User: The target is a type II toxin-antitoxin system RelE/ParE family toxin from Bacteroidota, possibly just one domain of it: MELKFTQYAIAHLVETVELTFSGATMKKREEVMDRVLEATRRLLEWPNAGQVETWMEGREHIYRRLVVGNFKVIYRVDGETIYITDIFDARQNPGRMKG

The starting binder is a nanobody, numbered sequentially along its chain: QVQLQESGGGLVQAGGSLRLSCAASGSISSESAITWYRQAPGKQREWVATMLYNGRKFYASSVEGRFTLSRDNAKNTVYLQMNSLKPEDTAVYYCNLYSGGRQYWGQGTQVTVSS

Backbone model:
Amino acid sequence: MELKFTQYAIAHLVETVELTFSGATMKKREEVMDRVLEATRRLLEWPNAGQVETWMEGREHIYRRLVVGNFKVIYRVDGETIYITDIFDARQNPGRMKG
Amino acid sequence: QVQLQESGGGLVQAGGSLRLSCAASGSISSESAITWYRQAPGKQREWVATMLYNGRKFYASSVEGRFTLSRDNAKNTVYLQMNSLKPEDTAVYYCNLYSGGRQYWGQGTQVTVSS
Repeated sequence: MELKFTQYAIAHLVETVELTFSGATMKKREEVMDRVLEATRRLLEWPNAGQVETWMEGREHIYRRLVVGNFKVIYRVDGETIYITDIFDARQNPGRMKG
Repeated sequence: QVQLQESGGGLVQAGGSLRLSCAASGSISSESAITWYRQAPGKQREWVATMLYNGRKFYASSVEGRFTLSRDNAKNTVYLQMNSLKPEDTAVYYCNLYSGGRQYWGQGTQVTVSS
């Protein structure tokens, strides 16, 4: 199993951490980002750990979500590869998600 | 306002190496994300690699293991070390800085890999 991130997922993670932790130290922002990214590695062992993302039903692939604190991680499994397609704060508008 | 300048492109034979630089006119803070893209004639712009401000690096599958990101904050410069170059790597390479919710683009530097 391989874990791959889309450019959009990485960009959205950066944006979300900047917005949510704007008053925090750089070290705190790094810790939050590392927590989210480390949690995604568990999918290599448990690819179906995330719940099916129902608002994305009808797309070509089945998308799942993993929750890490206030963050949602949106992903799909395609053969031997896990694609992380979005990462965002769960309290933000779902319309910002990308599959 | 941040301005970016790419350099280090050129002509190289397949199997060779180049190091691209992306120099910023303003401070590259540790709160920035720096991304390299490339675009070959007649093709869509393609993501190459991203360095996050926590130092974590991500690479497109086509370049993983051959390309390496690094940063020199004292020089406000990010580097893309490109090894084992292939003709398919021929493109204009652009750096992009994401900071404070905004994107800043360089003008690009040409890389040509001959067979």

Where do they meet?

Expert: The nanobody's CDR loops and part of its framework cover a mostly helical face of the toxin. The target's F5, I10, V14, M33 and L37 form a hydrophobic patch, bordered by polar residues including Q7, E18, R29, E30, D34, E38 and R41. All structures and binding effects here are computed, and only experiments could confirm them. Each mutant is compared with its parent, the best design up to that point.

User: What does T to W at position 50 do?

Expert: Predicted affinity falls. In the parent, T50 of CDR2 rests against the target's I10. The mutant cannot be placed reliably on the toxin, so its contacts are unknown, but the large indole ring may not fit there.

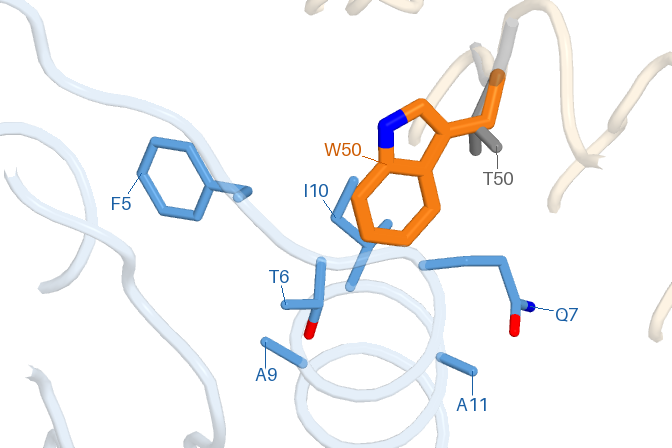
T to W at position 50, overlaid on the parent's pose near the target's Q7 and I10, with the old side chain gray, the new one orange and target residues blue. The close-ups each come from a single predicted structure, whose polar contacts are dashed; the text follows the consensus of the predictions, so the two can differ.

User: And N to D at position 54?

Expert: The calculation disfavors it. This CDR2 asparagine lies against the target's E30 and M33 and hydrogen-bonds to D34. The mutant's binding mode is uncertain, but aspartate would replace a hydrogen-bond donor with a negative charge beside acidic residues, which probably repel it.

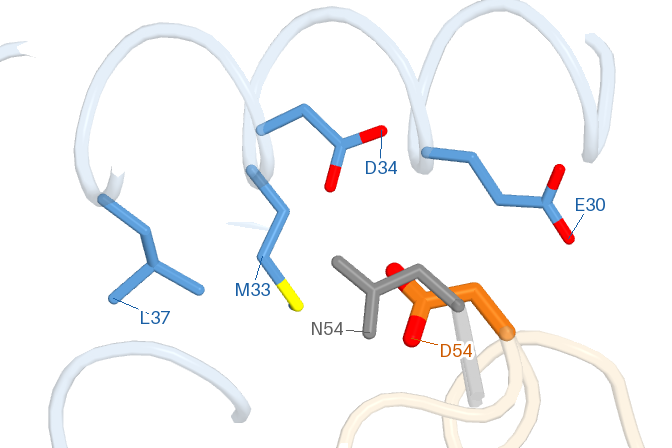
N to D at position 54, overlaid on the parent's pose by the target's E30, M33 and D34.

User: What about T to N at position 50 with Y to G at position 98?

Expert: Together they lower predicted affinity, and no dependable complex emerges. The parent's T50 touches the target's I10, while Y98 in CDR3 covers V14, E15 and E18. Glycine removes that cover and asparagine is more polar than threonine, so either could be responsible.

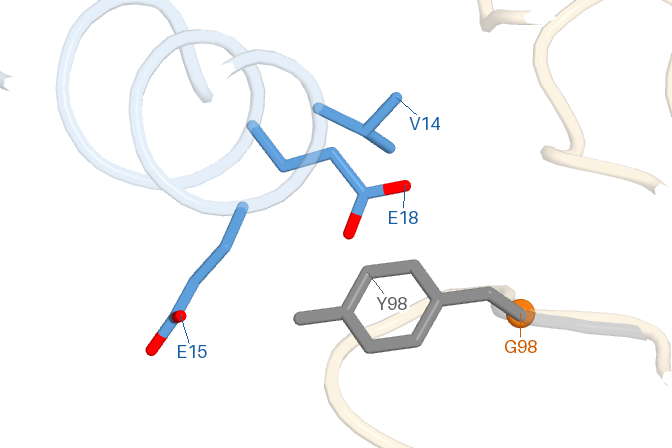
Y to G at position 98, overlaid on the parent's pose by the target's V14, E15 and E18.

User: How does G to D at position 101 fare?

Expert: It is disfavored by the calculation. The backbone of G101 in CDR3 hydrogen-bonds to the target's E18. The mutant's placement is unreliable, though aspartate could both repel E18 and restrict a backbone that glycine leaves flexible.

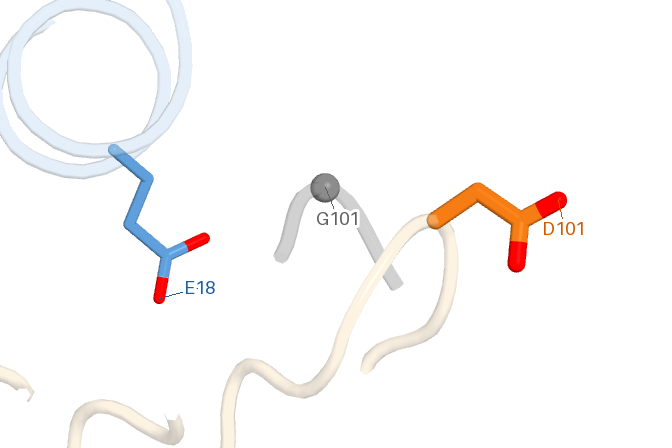
G to D at position 101, with the target's E18.

User: Suppose Y to N at position 53 comes with F to I at position 58?

Expert: Predicted affinity drops. In the parent's CDR2, Y53 leans on the target's R29 and M33, and F58 sits against F5, I10 and L37. Both rings go at once and the resulting complex is uncertain, so their effects cannot be separated.

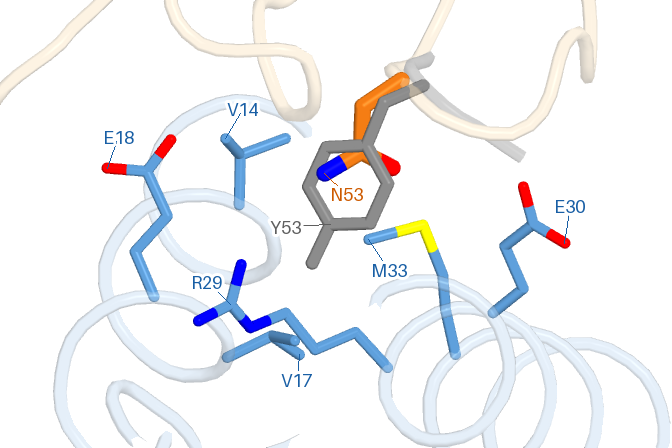
Y to N at position 53, overlaid on the parent's pose near the target's R29, E30 and M33.

User: And Y to I at position 53 alone?

Expert: The calculation disfavors this mutant, and gives it no trustworthy position on the toxin. Isoleucine is hydrophobic, but its branched shape may sit poorly where tyrosine meets the target's R29 and M33.

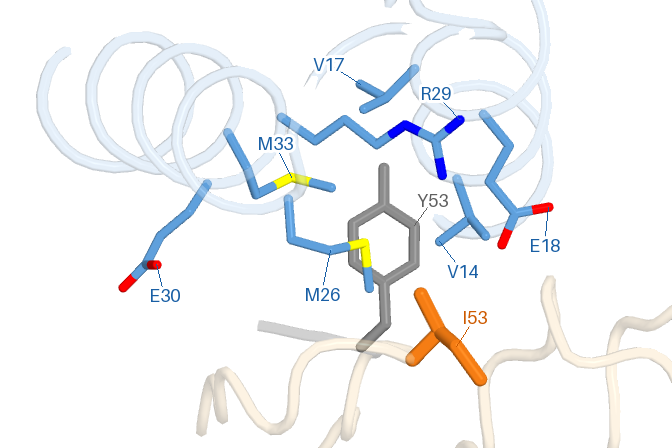
Y to I at position 53, near the target's R29, E30 and M33.

User: What happens with E to F at position 31?

Expert: Predicted affinity rises, making this the new parent. The CDR1 glutamate gives up a salt bridge with the target's R29, and phenylalanine only grazes M26. Elsewhere, the binder's S32 gains a hydrogen bond and packing with the target's E18, and Y53 bonds to the backbone of the target's E30. The benefit may therefore come from how the loops settle.

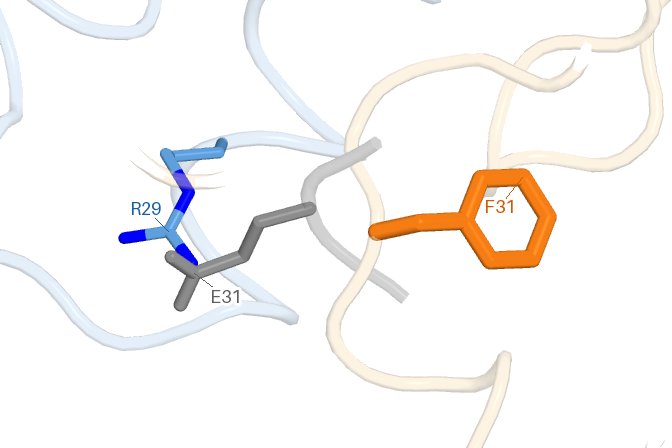
E to F at position 31, with the target's R29.

User: What about S to N at position 30?

Expert: Predicted affinity is essentially unchanged, so the parent stays. Both small polar side chains merely brush the target's M26 from CDR1.

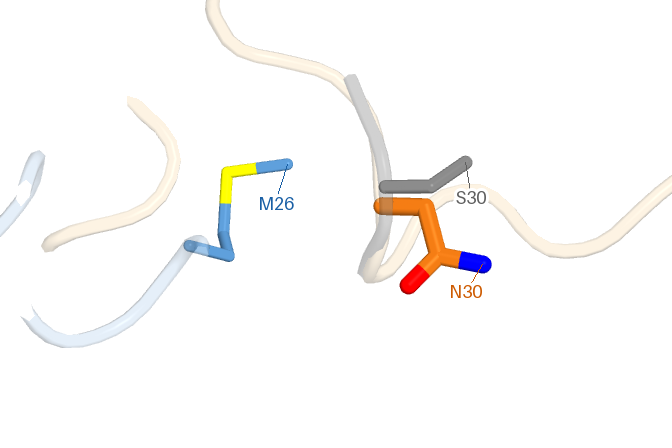
S to N at position 30, with the target's M26.

User: And F to V at position 58?

Expert: Predicted affinity falls sharply, and the mutant has no well-defined binding mode. The parent's ring spans the target's F5, I10 and L37. Valine is probably too short to cover that hydrophobic patch, which could also apply to the earlier isoleucine here.

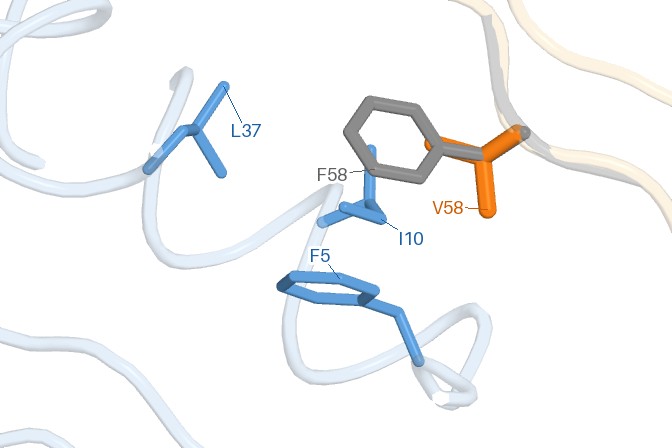
F to V at position 58, overlaid on the parent's pose by the target's F5, I10 and L37.

User: How about S to R at position 30?

Expert: The calculation shows no clear preference, and the parent remains. Where serine skims the target's M26, arginine reaches the target's E30 and forms a salt bridge. Meanwhile, the binder's G100 loses its backbone hydrogen bond to the target's E18, possibly offsetting the gain.

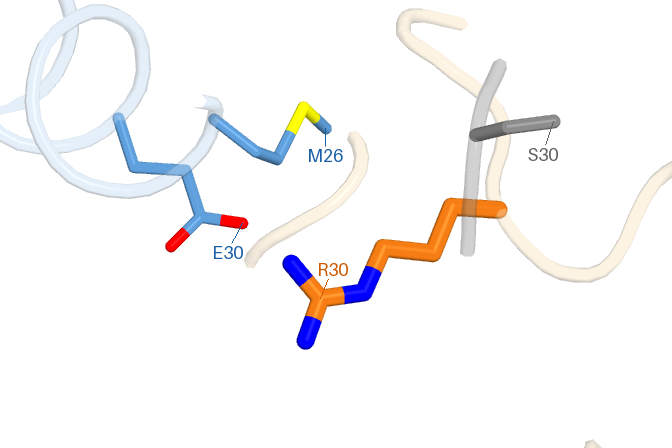
S to R at position 30, with the target's M26 and E30.

User: What does Y to H at position 98 do?

Expert: It leaves predicted affinity about level and is not kept. Histidine retains tyrosine's packing on the target's V14 and E18, though its contact with E15 and the bond from the binder's G100 to E18 disappear. A smaller ring seems sufficient.

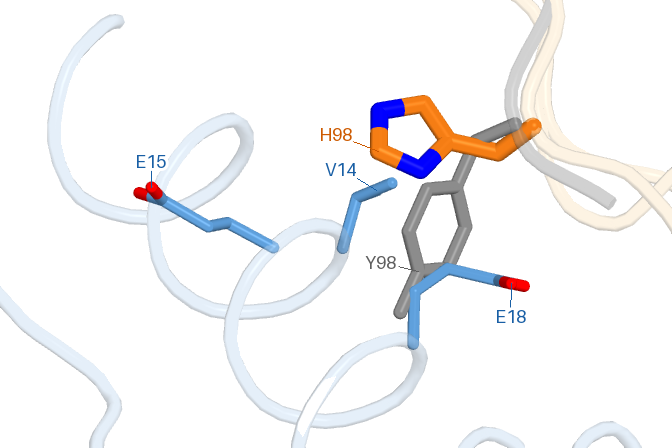
Y to H at position 98 by the target's V14, E15 and E18, with the parent overlaid on the mutant's pose.

User: And F to L at position 31 with S to A at position 32?

Expert: The pair is neutral in the calculation, so the parent holds. Leucine touches the target's M26 as lightly as phenylalanine does. Alanine still rests on the target's E18 but lacks serine's hydrogen bond, and the binder's Y53 loses its bond to the target's E30 backbone. Those bonds appear dispensable, leaving the earlier gain at position 31 poorly explained.

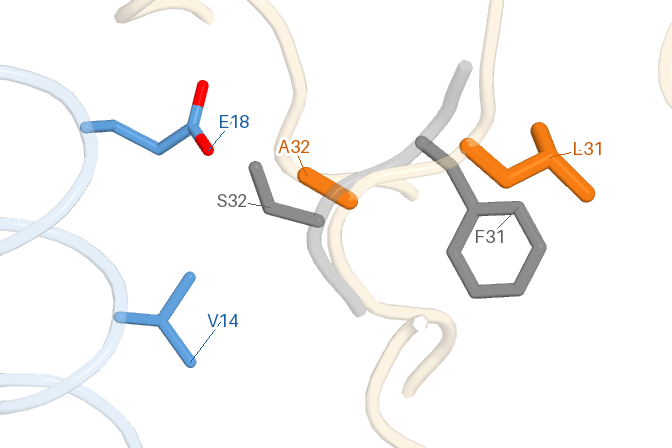
S to A at position 32 and F to L at position 31, with the target's V14 and E18.

User: What about N to E at position 54?

Expert: Predicted affinity falls. Asparagine nestles against the target's E30 and D34, hydrogen-bonding to the latter, whereas glutamate loses these contacts and only skims L37. As with aspartate, repulsion from the acidic surface is the likely cause.

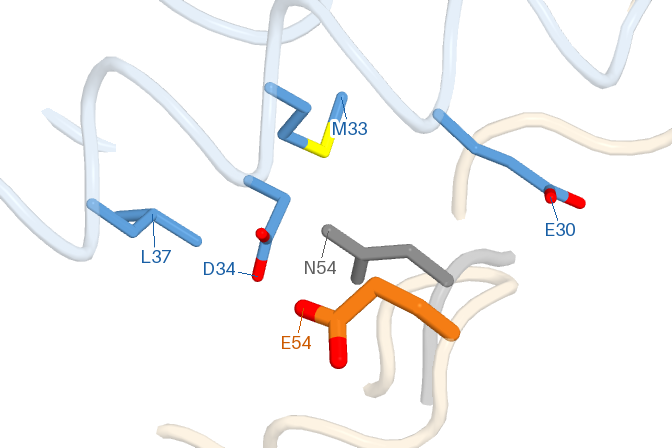
N to E at position 54, with the target's E30, D34 and L37.

User: How does T to W at position 50 fare in the present parent?

Expert: It is strongly disfavored by the calculation. Threonine still touches the target's I10, and the tryptophan mutant again cannot be placed with confidence. Getting that result in both parents suggests there is little spare room.

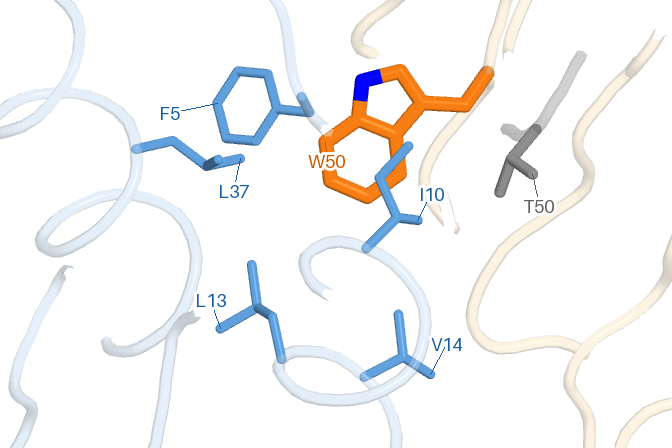
T to W at position 50, near the target's F5, I10 and V14.

User: And S to G at position 32 with R to Q at position 56?

Expert: Predicted affinity hardly moves, and the parent is retained. Glycine gives up serine's contacts with the target's E18 and just brushes M26. In CDR2, glutamine trades arginine's packing on the target's L37 and salt bridge with E38 for a hydrogen bond to R41. The binder's Y53 also loses its bond to the target's E30 backbone. Gains and losses may cancel.

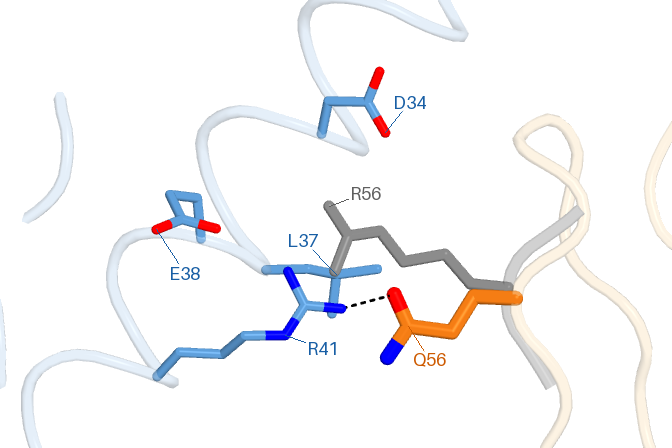
R to Q at position 56, with the target's L37, E38 and R41.

User: What happens with Y to S at position 53?

Expert: Predicted affinity rises substantially, and this mutant becomes the parent. Tyrosine presses against the target's M26, R29, E30 and M33 and bonds to the backbone of M26 and E30, while serine simply rests on E30. Lost contacts cannot explain a gain, but a small side chain may let the loop sit closer. Isoleucine may be too bulky for that, and the asparagine result is confounded by its partner mutation.

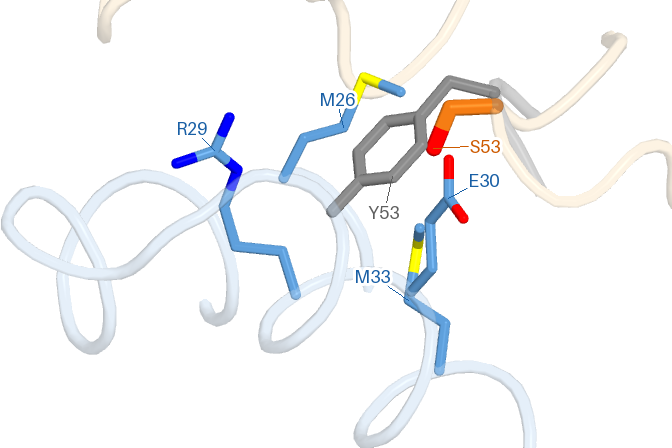
Y to S at position 53, with the target's M26, R29, E30 and M33.

User: What about L to F at position 52?

Expert: The calculation disfavors it heavily. This CDR2 leucine contacts the target's M33, and phenylalanine also reaches I10, L13 and V14. The added hydrophobic contact brings no predicted benefit, perhaps because the rigid ring crowds the center of the interface.

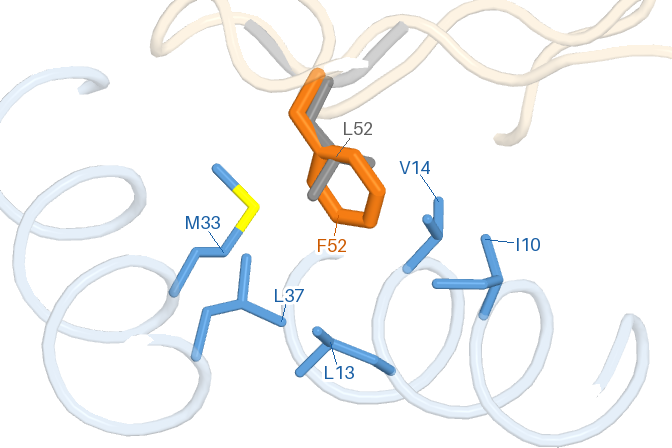
L to F at position 52, with the target's I10, L13, V14 and M33.

User: And N to H at position 54 with G to H at position 100?

Expert: Predicted affinity stays about the same, so neither is carried forward. H54 preserves asparagine's packing on the target's E30 and D34 and its hydrogen bond to D34. H100 packs against the target's E18 and bonds to it through its backbone, where glycine hardly makes contact, but the binder's G101 loses its own bond there. The binder also gains a hydrogen bond from Y37 to the target's Q7 and salt bridges from R56 to D34 and E38, without clear net benefit.

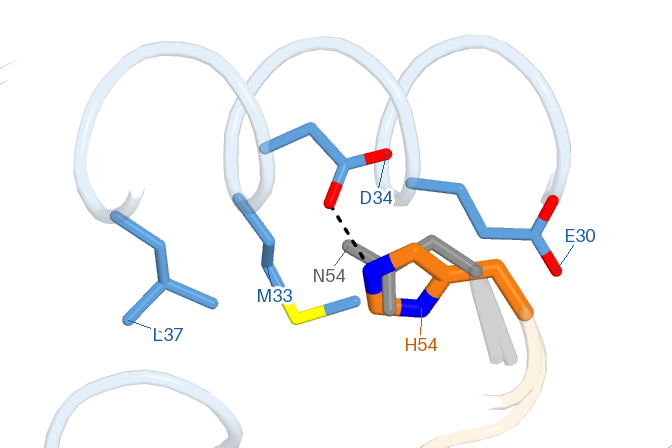
N to H at position 54, with the target's E30, M33 and D34.

User: What about S to D at position 30 with R to W at position 56?

Expert: The calculation favors the pair, and both are kept. Serine lightly touches the target's M26 and R29, and aspartate only M26. Arginine packs on the target's L37, whereas tryptophan spreads over L37, E38 and R41 and hydrogen-bonds to D34.

In the framework, Y37 gains a hydrogen bond to the target's Q7 and W47 gains contact with I10. The binder's A33, T50 and N54 lose, respectively, packing on V14, packing on I10 and the bond to D34. Tryptophan's broad coverage is a plausible source of the gain, but neither mutation is tested alone.

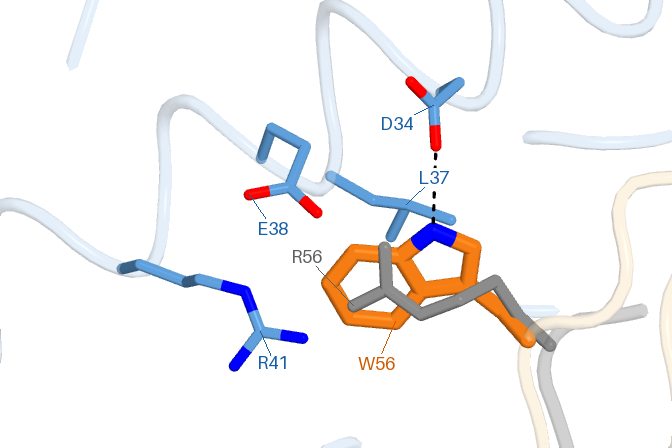
R to W at position 56, with the target's D34, L37, E38 and R41.

User: Which design comes out best overall?

Expert: That last mutant, which carries D30, F31, S53 and W56. Its predicted affinity is far above the starting design's, and its interface is modelled with confidence.

Its sequence is: QVQLQESGGGLVQAGGSLRLSCAASGSISDFSAITWYRQAPGKQREWVATMLSNGWKFYASSVEGRFTLSRDNAKNTVYLQMNSLKPEDTAVYYCNLYSGGRQYWGQGTQVTVSS

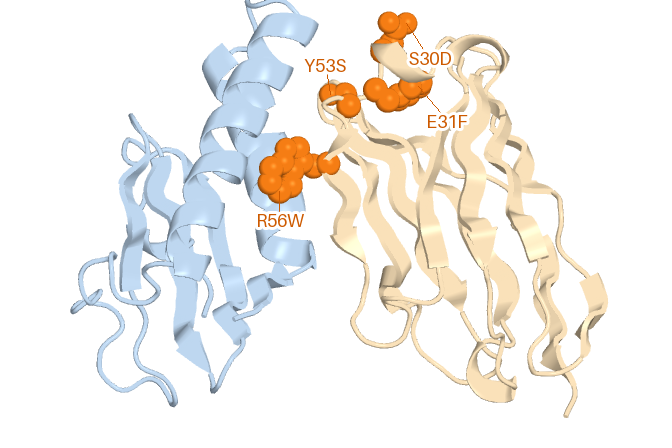
The whole final complex, with the target pale blue, the binder pale orange and side chains that differ from the start as orange spheres.

User: So what does this target want from a binder?

Expert: The predictions favor aromatic coverage of its hydrophobic patch, with F58 over the target's F5, I10 and L37, W47 against Q7 and I10, and W56 along L37, E38 and R41. A ring at position 98, tyrosine or histidine, suits the target's V14 and E18.

Around that patch, they favor uncharged hydrogen-bond partners. The binder's Y37 meets the target's Q7, a small serine at position 53 meets E30, and S32 and the backbone of G100 and G101 meet E18. Position 54 accepts asparagine and apparently histidine. The framework's E64 adds a salt bridge to the target's K4, though no mutant tests it. Position 31 does better with a hydrophobic residue than with glutamate, while positions 30 and 32 seem tolerant.

The predictions argue against acidic side chains at positions 54 and 101, which face the target's own acids, against enlarging T50 or L52 to an aromatic ring, against isoleucine at position 53, and against shrinking F58.